Our starting design is an antibody Fv that sits against a bacterial iron-binding zinc finger CDGSH type domain-containing protein, touching it with loops from both chains.

The target sequence, which may be a single domain of that protein: MTGRAPQPATIEACPNGPLLVRGDVELVDGDGRPIEKRRRTVALCRCGSSAIAPFCDGSHKAIGFVTPS

The starting design: VH: QVQLQQSGPRLVRPSQTLSLTCAISGDSDDGVAASTSWIRQSPSRGLEWLGRTHEFLPGSNDYAVSVKSRITVNPDTSRNQFTLQLNSVTPEDTALYYCARWELLPGDYELYYWGQGTLVTVSS VL: QSALTQPASVSGSPGQSITISCTGTSSDVGSGRSVSWYQQHPDKAPKVLLYDVSKRPSGVSSRFSGSKSGNTASLTISGLQAEDQADYHCSSWTVSHQLVFGGGTKLTVL

Predicted starting complex, target first:
């Protein structure tokens, strides 16, 4: 019996960078359609400049994106 | 450890399509973002980025303005094989072609890998 | 896409420090943190030395350091050694998703 409770999913806000989504979550697009989560941890853009939103492409570094913390 | 192995022809005639393949092995599941680029090098222009494909949204590619009308980087949903197609080549496309991979790890740590290079000559 | 400007060559003696400049625009070097430096020995692929202006990957000597001021990034090599003789390239991602390179700098160790 494998009855341990699952660890909660987490979202880590990287300073000046993406959100890191860890755990068993379903990603959906603006129409509610599933987006494949291709890795255990994925980086989601919050800088507004990614060419592949919602995924991180590193653009936060190119535009000098900053966050309060 | 990530390794990039390139393959493709070394001689292409003018007006034909240059096609190269980059095989990626040893990829771990630690990357939170990744892309694969094609970059070429010639004595006259130095290093020149041609385009990239993104692992996490296949089919959404960035291309260099200078080649945008002639280039396709194959958006393979696999993480292990990527191709370059450059149409209508001329002798000015003679260069050493590299594939290169960028990965972002947690903690804002970046990894960079380069293939061994493929010298392509465009000549009649 | 605009090339970044590097000196064509620099030289130094063993044990000295040298600096290689990389000048771009407010749309690339001047915009953010996306400046990288590569070392390339003859007949070899480039190898990353620095990313994000000044960060070193694992395995890169602390003799390599980087900085940026305005539209100019700098690579400094301290304690110059014979094996540092190579070509050095800078690169930056522009705000419009273009990767641009400098013209490269040949370092000669005398």
């Amino acid at each position: 019996m494998t009855g341990r409770a699952p660890q909660p999913a987490t979202i880590e806000a990287c300073p000046n960078g993406p959100l890191l989504v860890r755990g068993d979550v379903e990603l959906v697009d603006g129409d509610g359609r599933p987006i494949e989560k291709r890795r255990r941890t994925v980086a989601l853009c919050r800088c507004g400049s990614s060419a592949i939103a919602p995924f991180c492409d590193g653009s936060h570094k190119a535009i000098g994106f900053v966050t309060p913390s | 450890q990530v390794q990039l192995q390139q393959s493709g022809p070394r001689l292409v005639r003018p007006s034909q399509t240059l096609s190269l393949t980059c095989a990626i092995s040893g990829d771990s599941d630690d990357g939170v973002a990744a892309s694969t680029s094609w970059i070429r090098q010639s004595p006259s222009r130095g290093l020149e980025w041609l385009g990239r494909t993104h692992e996490f949204l296949p089919g959404s590619n960035d291309y260099a303005v200078s080649v945008k009308s002639r280039i396709t980087v194959n958006p393979d949903t696999s993480r292990n094989q990527f191709t370059l197609q450059l149409n209508s080549v001329t002798p000015e496309d003679t260069a050493l072609y590299y594939c290169a991979r960028w990965e972002l790890l947690p903690g804002d740590y970046e990894l960079y890998y380069w293939g061994q290079g493929t010298l392509v000559t465009v000549s009649s | 896409q605009s090339a970044l400007t590097q000196p064509a060559s620099v030289s130094g003696s063993p044990g000295q420090s040298i600096t290689i400049s990389c000048t771009g625009t407010s749309s690339d070097v001047g915009s953010g943190r996306s400046v990288s430096w590569y070392q390339q020995h003859p007949d070899k692929a480039p190898k990353v030395l620095l990313y994000d202006v000044s960060k070193r990957p694992s395995g890169v000597s602390s003799r390599f350091s980087g900085s940026k001021s305005g539209n100019t990034a700098s690579l400094t090599i301290s304690g110059l050694q014979a094996e540092d003789q190579a070509d050095y390239h800078c690169s930056s991602w522009t705000v419009s998703h273009q990767l641009v390179f400098g013209g490269g700098t040949k370092l000669t160790v005398l």

All structures here are modelled, and all binding outcomes are predictions drawn from them, not measurements. Numbering runs sequentially along each chain and follows no antibody scheme.

The heavy chain's first two loops lie around target Arg39 and reach a hydrophobic patch at Leu20 and Ala43. Heavy-chain Arg52 pairs with target Asp57. Target Lys61 is surrounded by heavy-chain Asp108 and Glu110 and light-chain Asp52. Each trial is compared with the working design, the best we have so far.

We begin with heavy-chain D108G, which our model suggests greatly hinders recognition of the target. Asp108, in CDR-H3, forms a salt bridge with target Lys61. Glycine removes the charge and may loosen the loop, but the variant cannot be placed reliably, so this remains an inference.

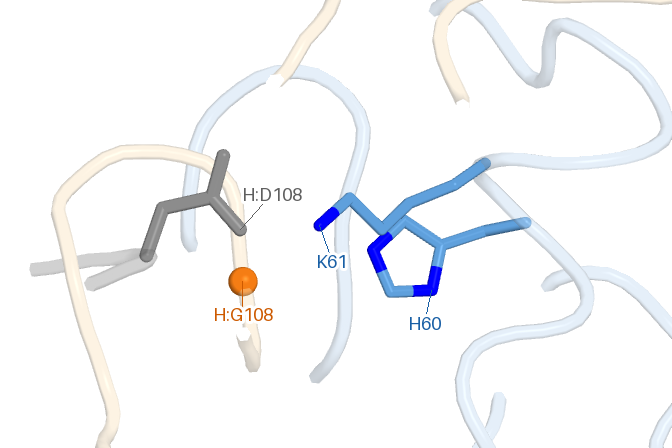
Heavy-chain D108G is shown with the old residue in gray, the new in orange, and target His60 and Lys61 in blue. Throughout, dashed lines are the polar contacts of just the one model drawn; only those that persist from model to model count as bonds in the text.

Carrying heavy-chain G31E, the binder is predicted to bind worse than the working design. Gly31, in CDR-H1, only grazes target Arg39 and Thr41. An acid near arginine sounds attractive, but the model settles on no convincing arrangement. Perhaps glutamate is too long for this spot.

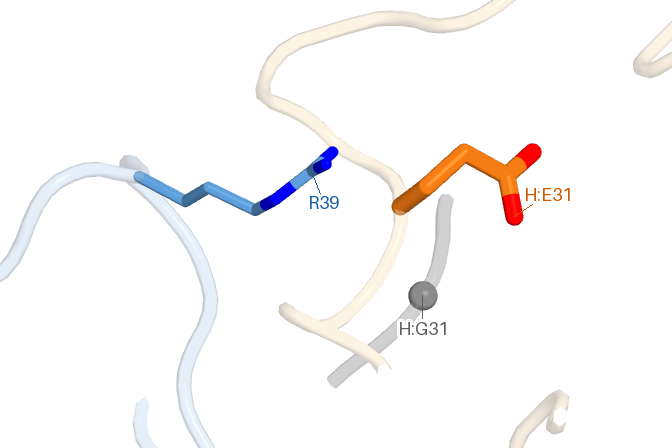
Heavy-chain G31E is shown with target Arg39.

Next we evaluate heavy-chain S60L, and the prediction is a far looser binder. Ser60, in CDR-H2, brushes target Ala51 and Ile52. Leucine might suit such nonpolar neighbors, but its placement is uncertain, and the contacts do not explain the loss.

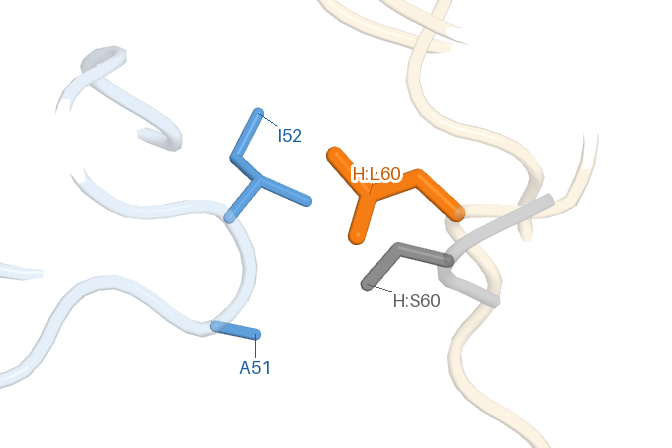
Heavy-chain S60L is laid onto the earlier design's pose, beside target Ala51 and Ile52.

With heavy-chain D27R, the modelled complex appears more stable. This CDR-H1 mutation trades a salt bridge with target Arg39 for a like charge beside it, which would ordinarily be unfavorable. Heavy-chain Gly31, however, gains a backbone hydrogen bond to Arg39, so a shift in the loop may compensate. We carry D27R forward.

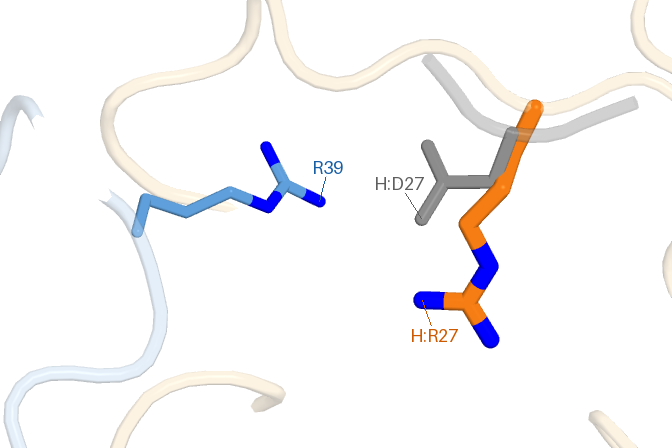
Heavy-chain D27R is shown with target Arg39.

Our model suggests that heavy-chain V32Y severely hinders recognition. Val32, in CDR-H1, nestles against target Leu20, Thr41 and Ala43, and its backbone hydrogen-bonds to that of Ala43. The tyrosine variant has no dependable pose; its ring is plausibly too bulky for so close a fit.

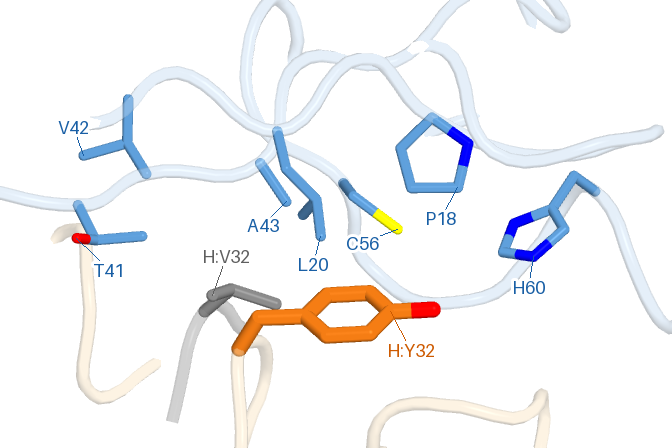
Heavy-chain V32Y is shown among target residues including Leu20, Thr41, Val42 and Ala43.

Carrying light-chain D52W, the binder is expected to bind far worse. Asp52, in CDR-L2, makes a salt bridge with target Lys61. We cannot say where tryptophan settles, but a large neutral ring is probably a poor substitute for an acid facing lysine.

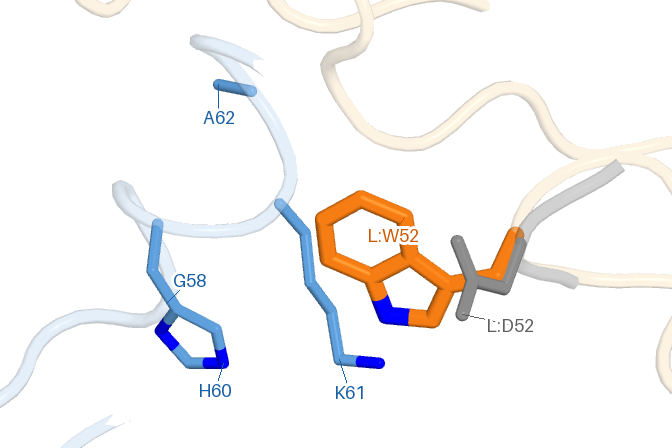
Light-chain D52W is laid onto the earlier design's pose, with target Gly58, His60, Lys61 and Ala62.

The mutation now under evaluation is heavy-chain A33V, and it gives a tighter predicted binder. Alanine at this CDR-H1 position touches target Cys56, while valine reaches Asp57 too, perhaps filling spare room. Elsewhere, light-chain Ser31 and Arg33 gain hydrogen bonds to the target backbone between Lys61 and Gly64, while heavy-chain Val32 and Glu55 lose theirs to target Ala43 and Arg38. A33V joins the working design.

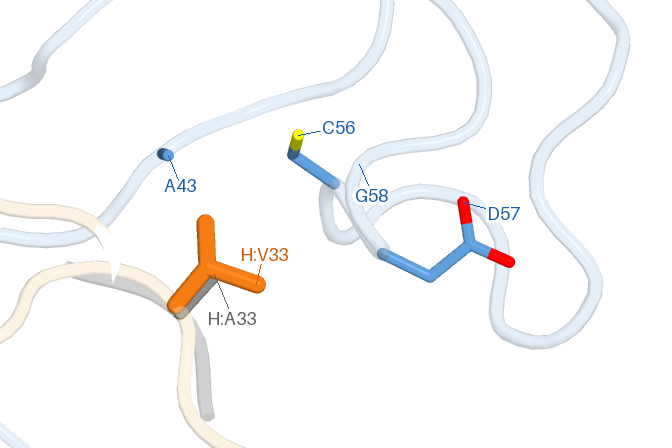
Heavy-chain A33V is shown with target Ala43, Cys56, Asp57 and Gly58.

With heavy-chain D29A, the computed complex appears much less stable. Asp29, in CDR-H1, only skims target Arg39, and alanine makes no lasting contact. The effect may be indirect: although some new contacts form, heavy-chain Val32 leaves target Leu20 and light-chain Ser31 loses its hydrogen bonds.

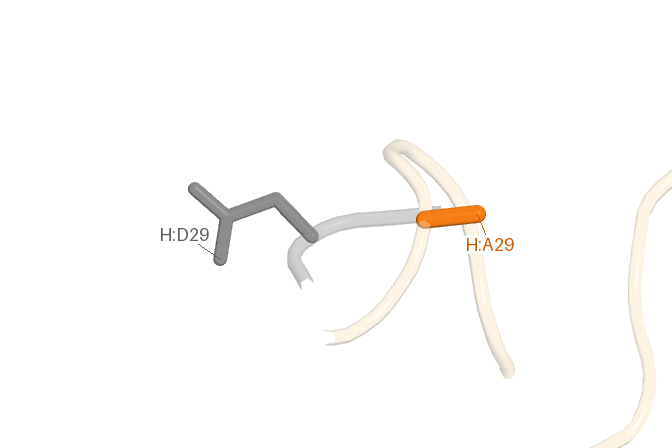
Heavy-chain D29A is shown with the old binder laid onto the new pose and no target residue near enough to draw.

Our model suggests that light-chain H97V hinders recognition. His97, in CDR-L3, rests on target Ala51 and hydrogen-bonds to Ser59 and the backbone of Ser49. Valine keeps none of this, presumably because it lacks both the reach and the polar ring.

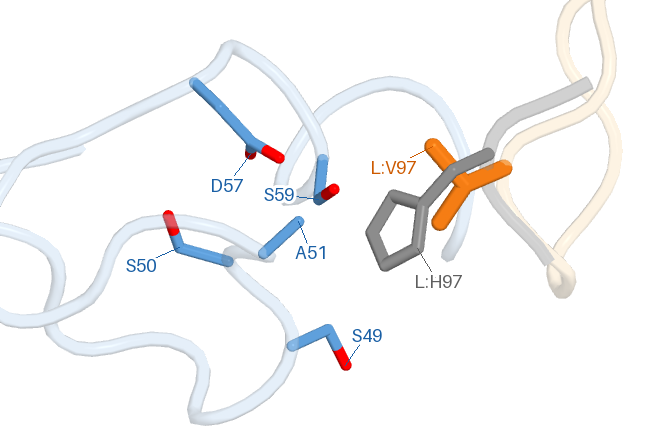
Light-chain H97V is shown with target Ser49, Ser50, Ala51, Asp57 and Ser59.

Carrying heavy-chain D108Q, the binder is predicted to bind far worse. Glutamine hydrogen-bonds to target His60 and the backbone of Pro15, but the salt bridge to Lys61 is gone. Since glycine also fares badly here, the negative charge is probably what matters.

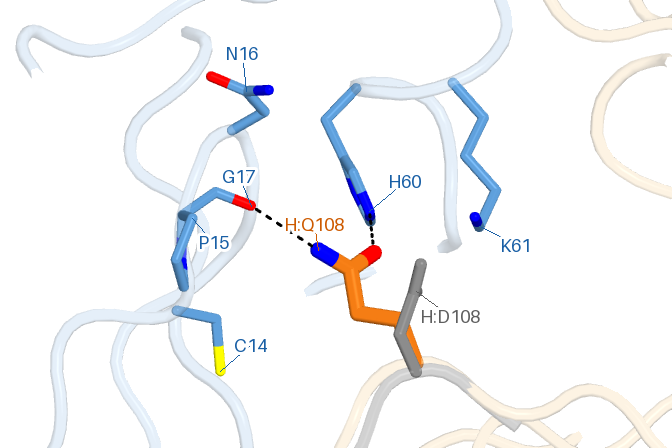
Heavy-chain D108Q is shown among target residues including Pro15, His60 and Lys61.

We turn to light-chain S31G, and the result is a looser predicted binder. Ser31, in CDR-L1, hydrogen-bonds to the backbone of target Ala62 and Gly64, whereas glycine holds no steady contact. Neighboring light-chain Arg33 shifts from target Lys61 toward Ala62 and Ile63. The lost bonds or a floppier loop could be responsible.

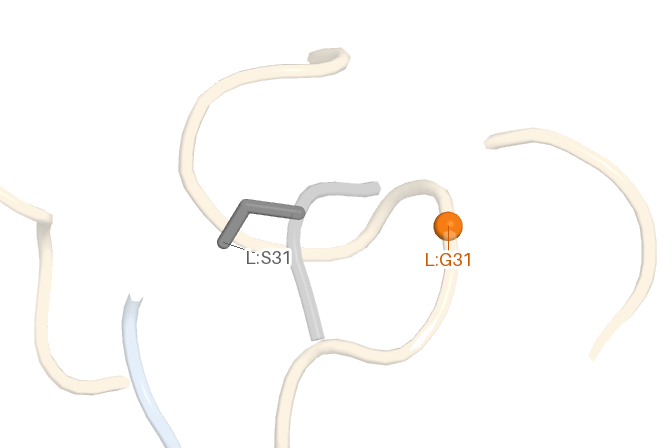
Light-chain S31G is shown with the old binder laid onto the new pose and no target residue within drawing range.

With heavy-chain F56D, the modelled complex appears more stable. Phenylalanine at this CDR-H2 position leans on target Arg39; aspartate forms a salt bridge with it and also touches target Phe55. Charge pairing likely suits this basic patch better. Heavy-chain Trp102 also settles onto target Asp57 and Gly58, while light-chain Ser31 loses its hydrogen bonds, suggesting those are dispensable. We keep F56D.

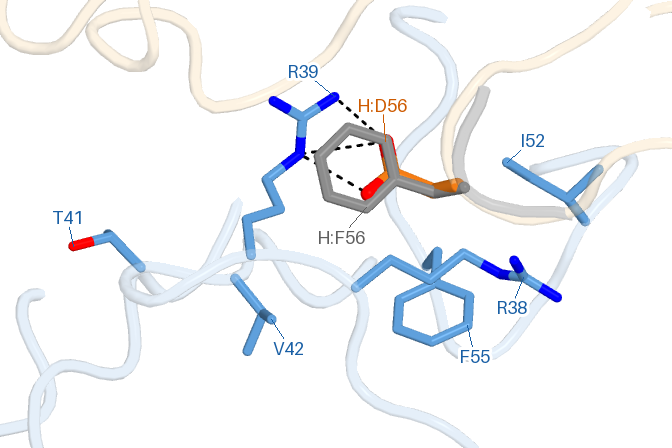
Heavy-chain F56D is shown among target residues including Arg38, Arg39 and Phe55.

Our model suggests that heavy-chain G31A leaves recognition about the same. Alanine retains the backbone hydrogen bond to target Arg39, so a methyl group seems tolerated where the larger, charged glutamate is not. The working design keeps glycine.

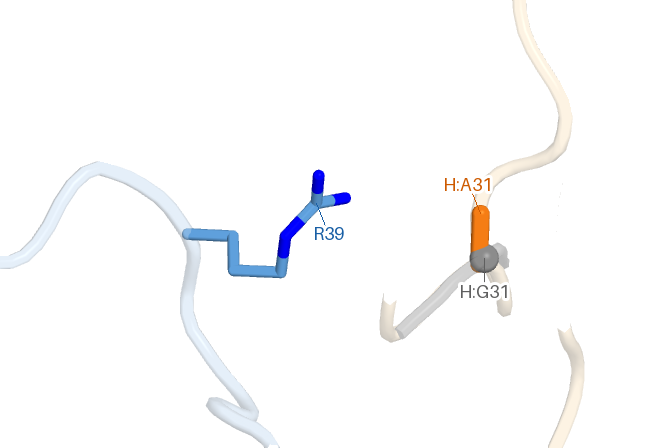
Heavy-chain G31A is shown with target Arg39.

Carrying heavy-chain R52T, the binder is expected to bind much worse. Arg52, in CDR-H2, forms a salt bridge with target Asp57, which the short, neutral threonine cannot replace. Heavy-chain Trp102 also comes away from target Asp57 and Gly58, so the charge pair may support the packing around it.

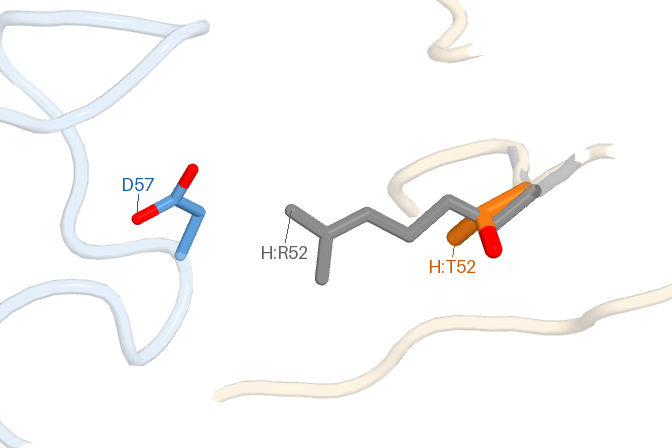
Heavy-chain R52T is shown with target Asp57.

Now it is heavy-chain V32D being evaluated, and the predicted binder is far looser. Valine's packing against target Leu20, Thr41 and Ala43 gives way to a glancing touch on Arg39, and heavy-chain Glu55 loses its salt bridge to that arginine. Taken with the tyrosine trial, this suggests that the site needs something both compact and nonpolar.

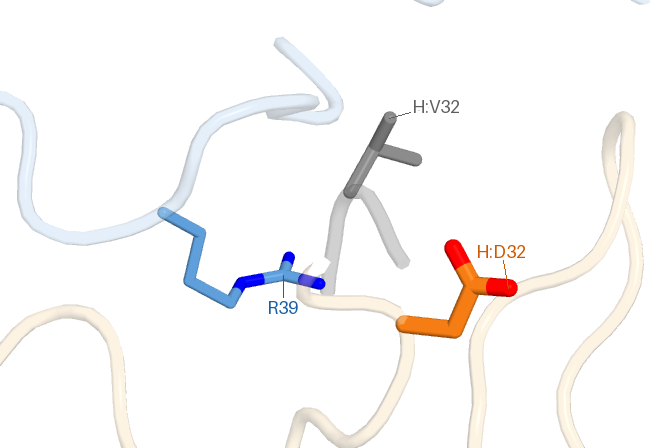
Heavy-chain V32D is shown with target Arg39, the old binder laid onto the new pose.

With heavy-chain V33R, the computed complex appears much less stable. Arginine still lies against target Cys56 and Asp57, so its own contacts do not explain the drop. But heavy-chain Val32 loses its packing on target Ala43, as does heavy-chain Glu110 on target Lys61. Where the small step from alanine to valine helps, a long, charged side chain may disturb the wider fit.

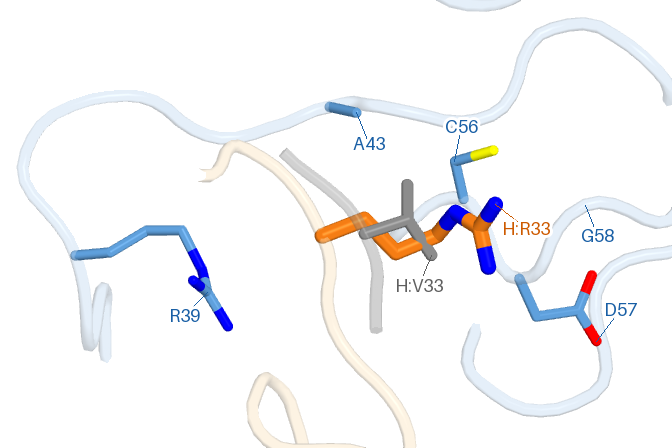
Heavy-chain V33R is shown with target Arg39, Ala43, Cys56, Asp57 and Gly58.

The best design overall carries heavy-chain D27R+A33V+F56D. It is predicted to bind far better than the starting design, with moderate confidence in the modelled interface.

Its sequence: VH: QVQLQQSGPRLVRPSQTLSLTCAISGRSDDGVVASTSWIRQSPSRGLEWLGRTHEDLPGSNDYAVSVKSRITVNPDTSRNQFTLQLNSVTPEDTALYYCARWELLPGDYELYYWGQGTLVTVSS VL: QSALTQPASVSGSPGQSITISCTGTSSDVGSGRSVSWYQQHPDKAPKVLLYDVSKRPSGVSSRFSGSKSGNTASLTISGLQAEDQADYHCSSWTVSHQLVFGGGTKLTVL

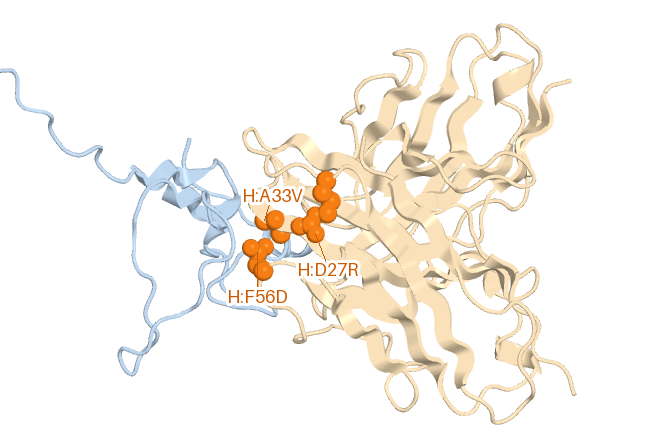
The whole final complex is shown with the target in pale blue, the binder in pale orange, and the side chains that differ from the start as orange spheres.

So what does this target want? The predictions favor matched charges. Target Lys61 calls for acids at heavy-chain 108 and light-chain 52, alongside the untested heavy-chain Glu110. Target Asp57 calls for arginine at heavy-chain 52, and target Arg39 is well met by heavy-chain Glu55 and Asp56. Charge is not the whole story, since arginine is favored at heavy-chain 27 despite making no steady contact in the final model.

Between these charges, the predictions favor compact hydrophobic side chains, with valine at heavy-chain 32 and 33. They also favor a small residue at heavy-chain 31 and a hydrogen-bonding histidine at light-chain 97. They argue against neutralizing the partners of target Lys61 and Asp57, and against putting bulk or charge in place of the valines. And they advise care at the edges, where heavy-chain Asp29 and Ser60 and light-chain Ser31 seem to do little in the final interface, yet the replacement tried at each weakens predicted binding.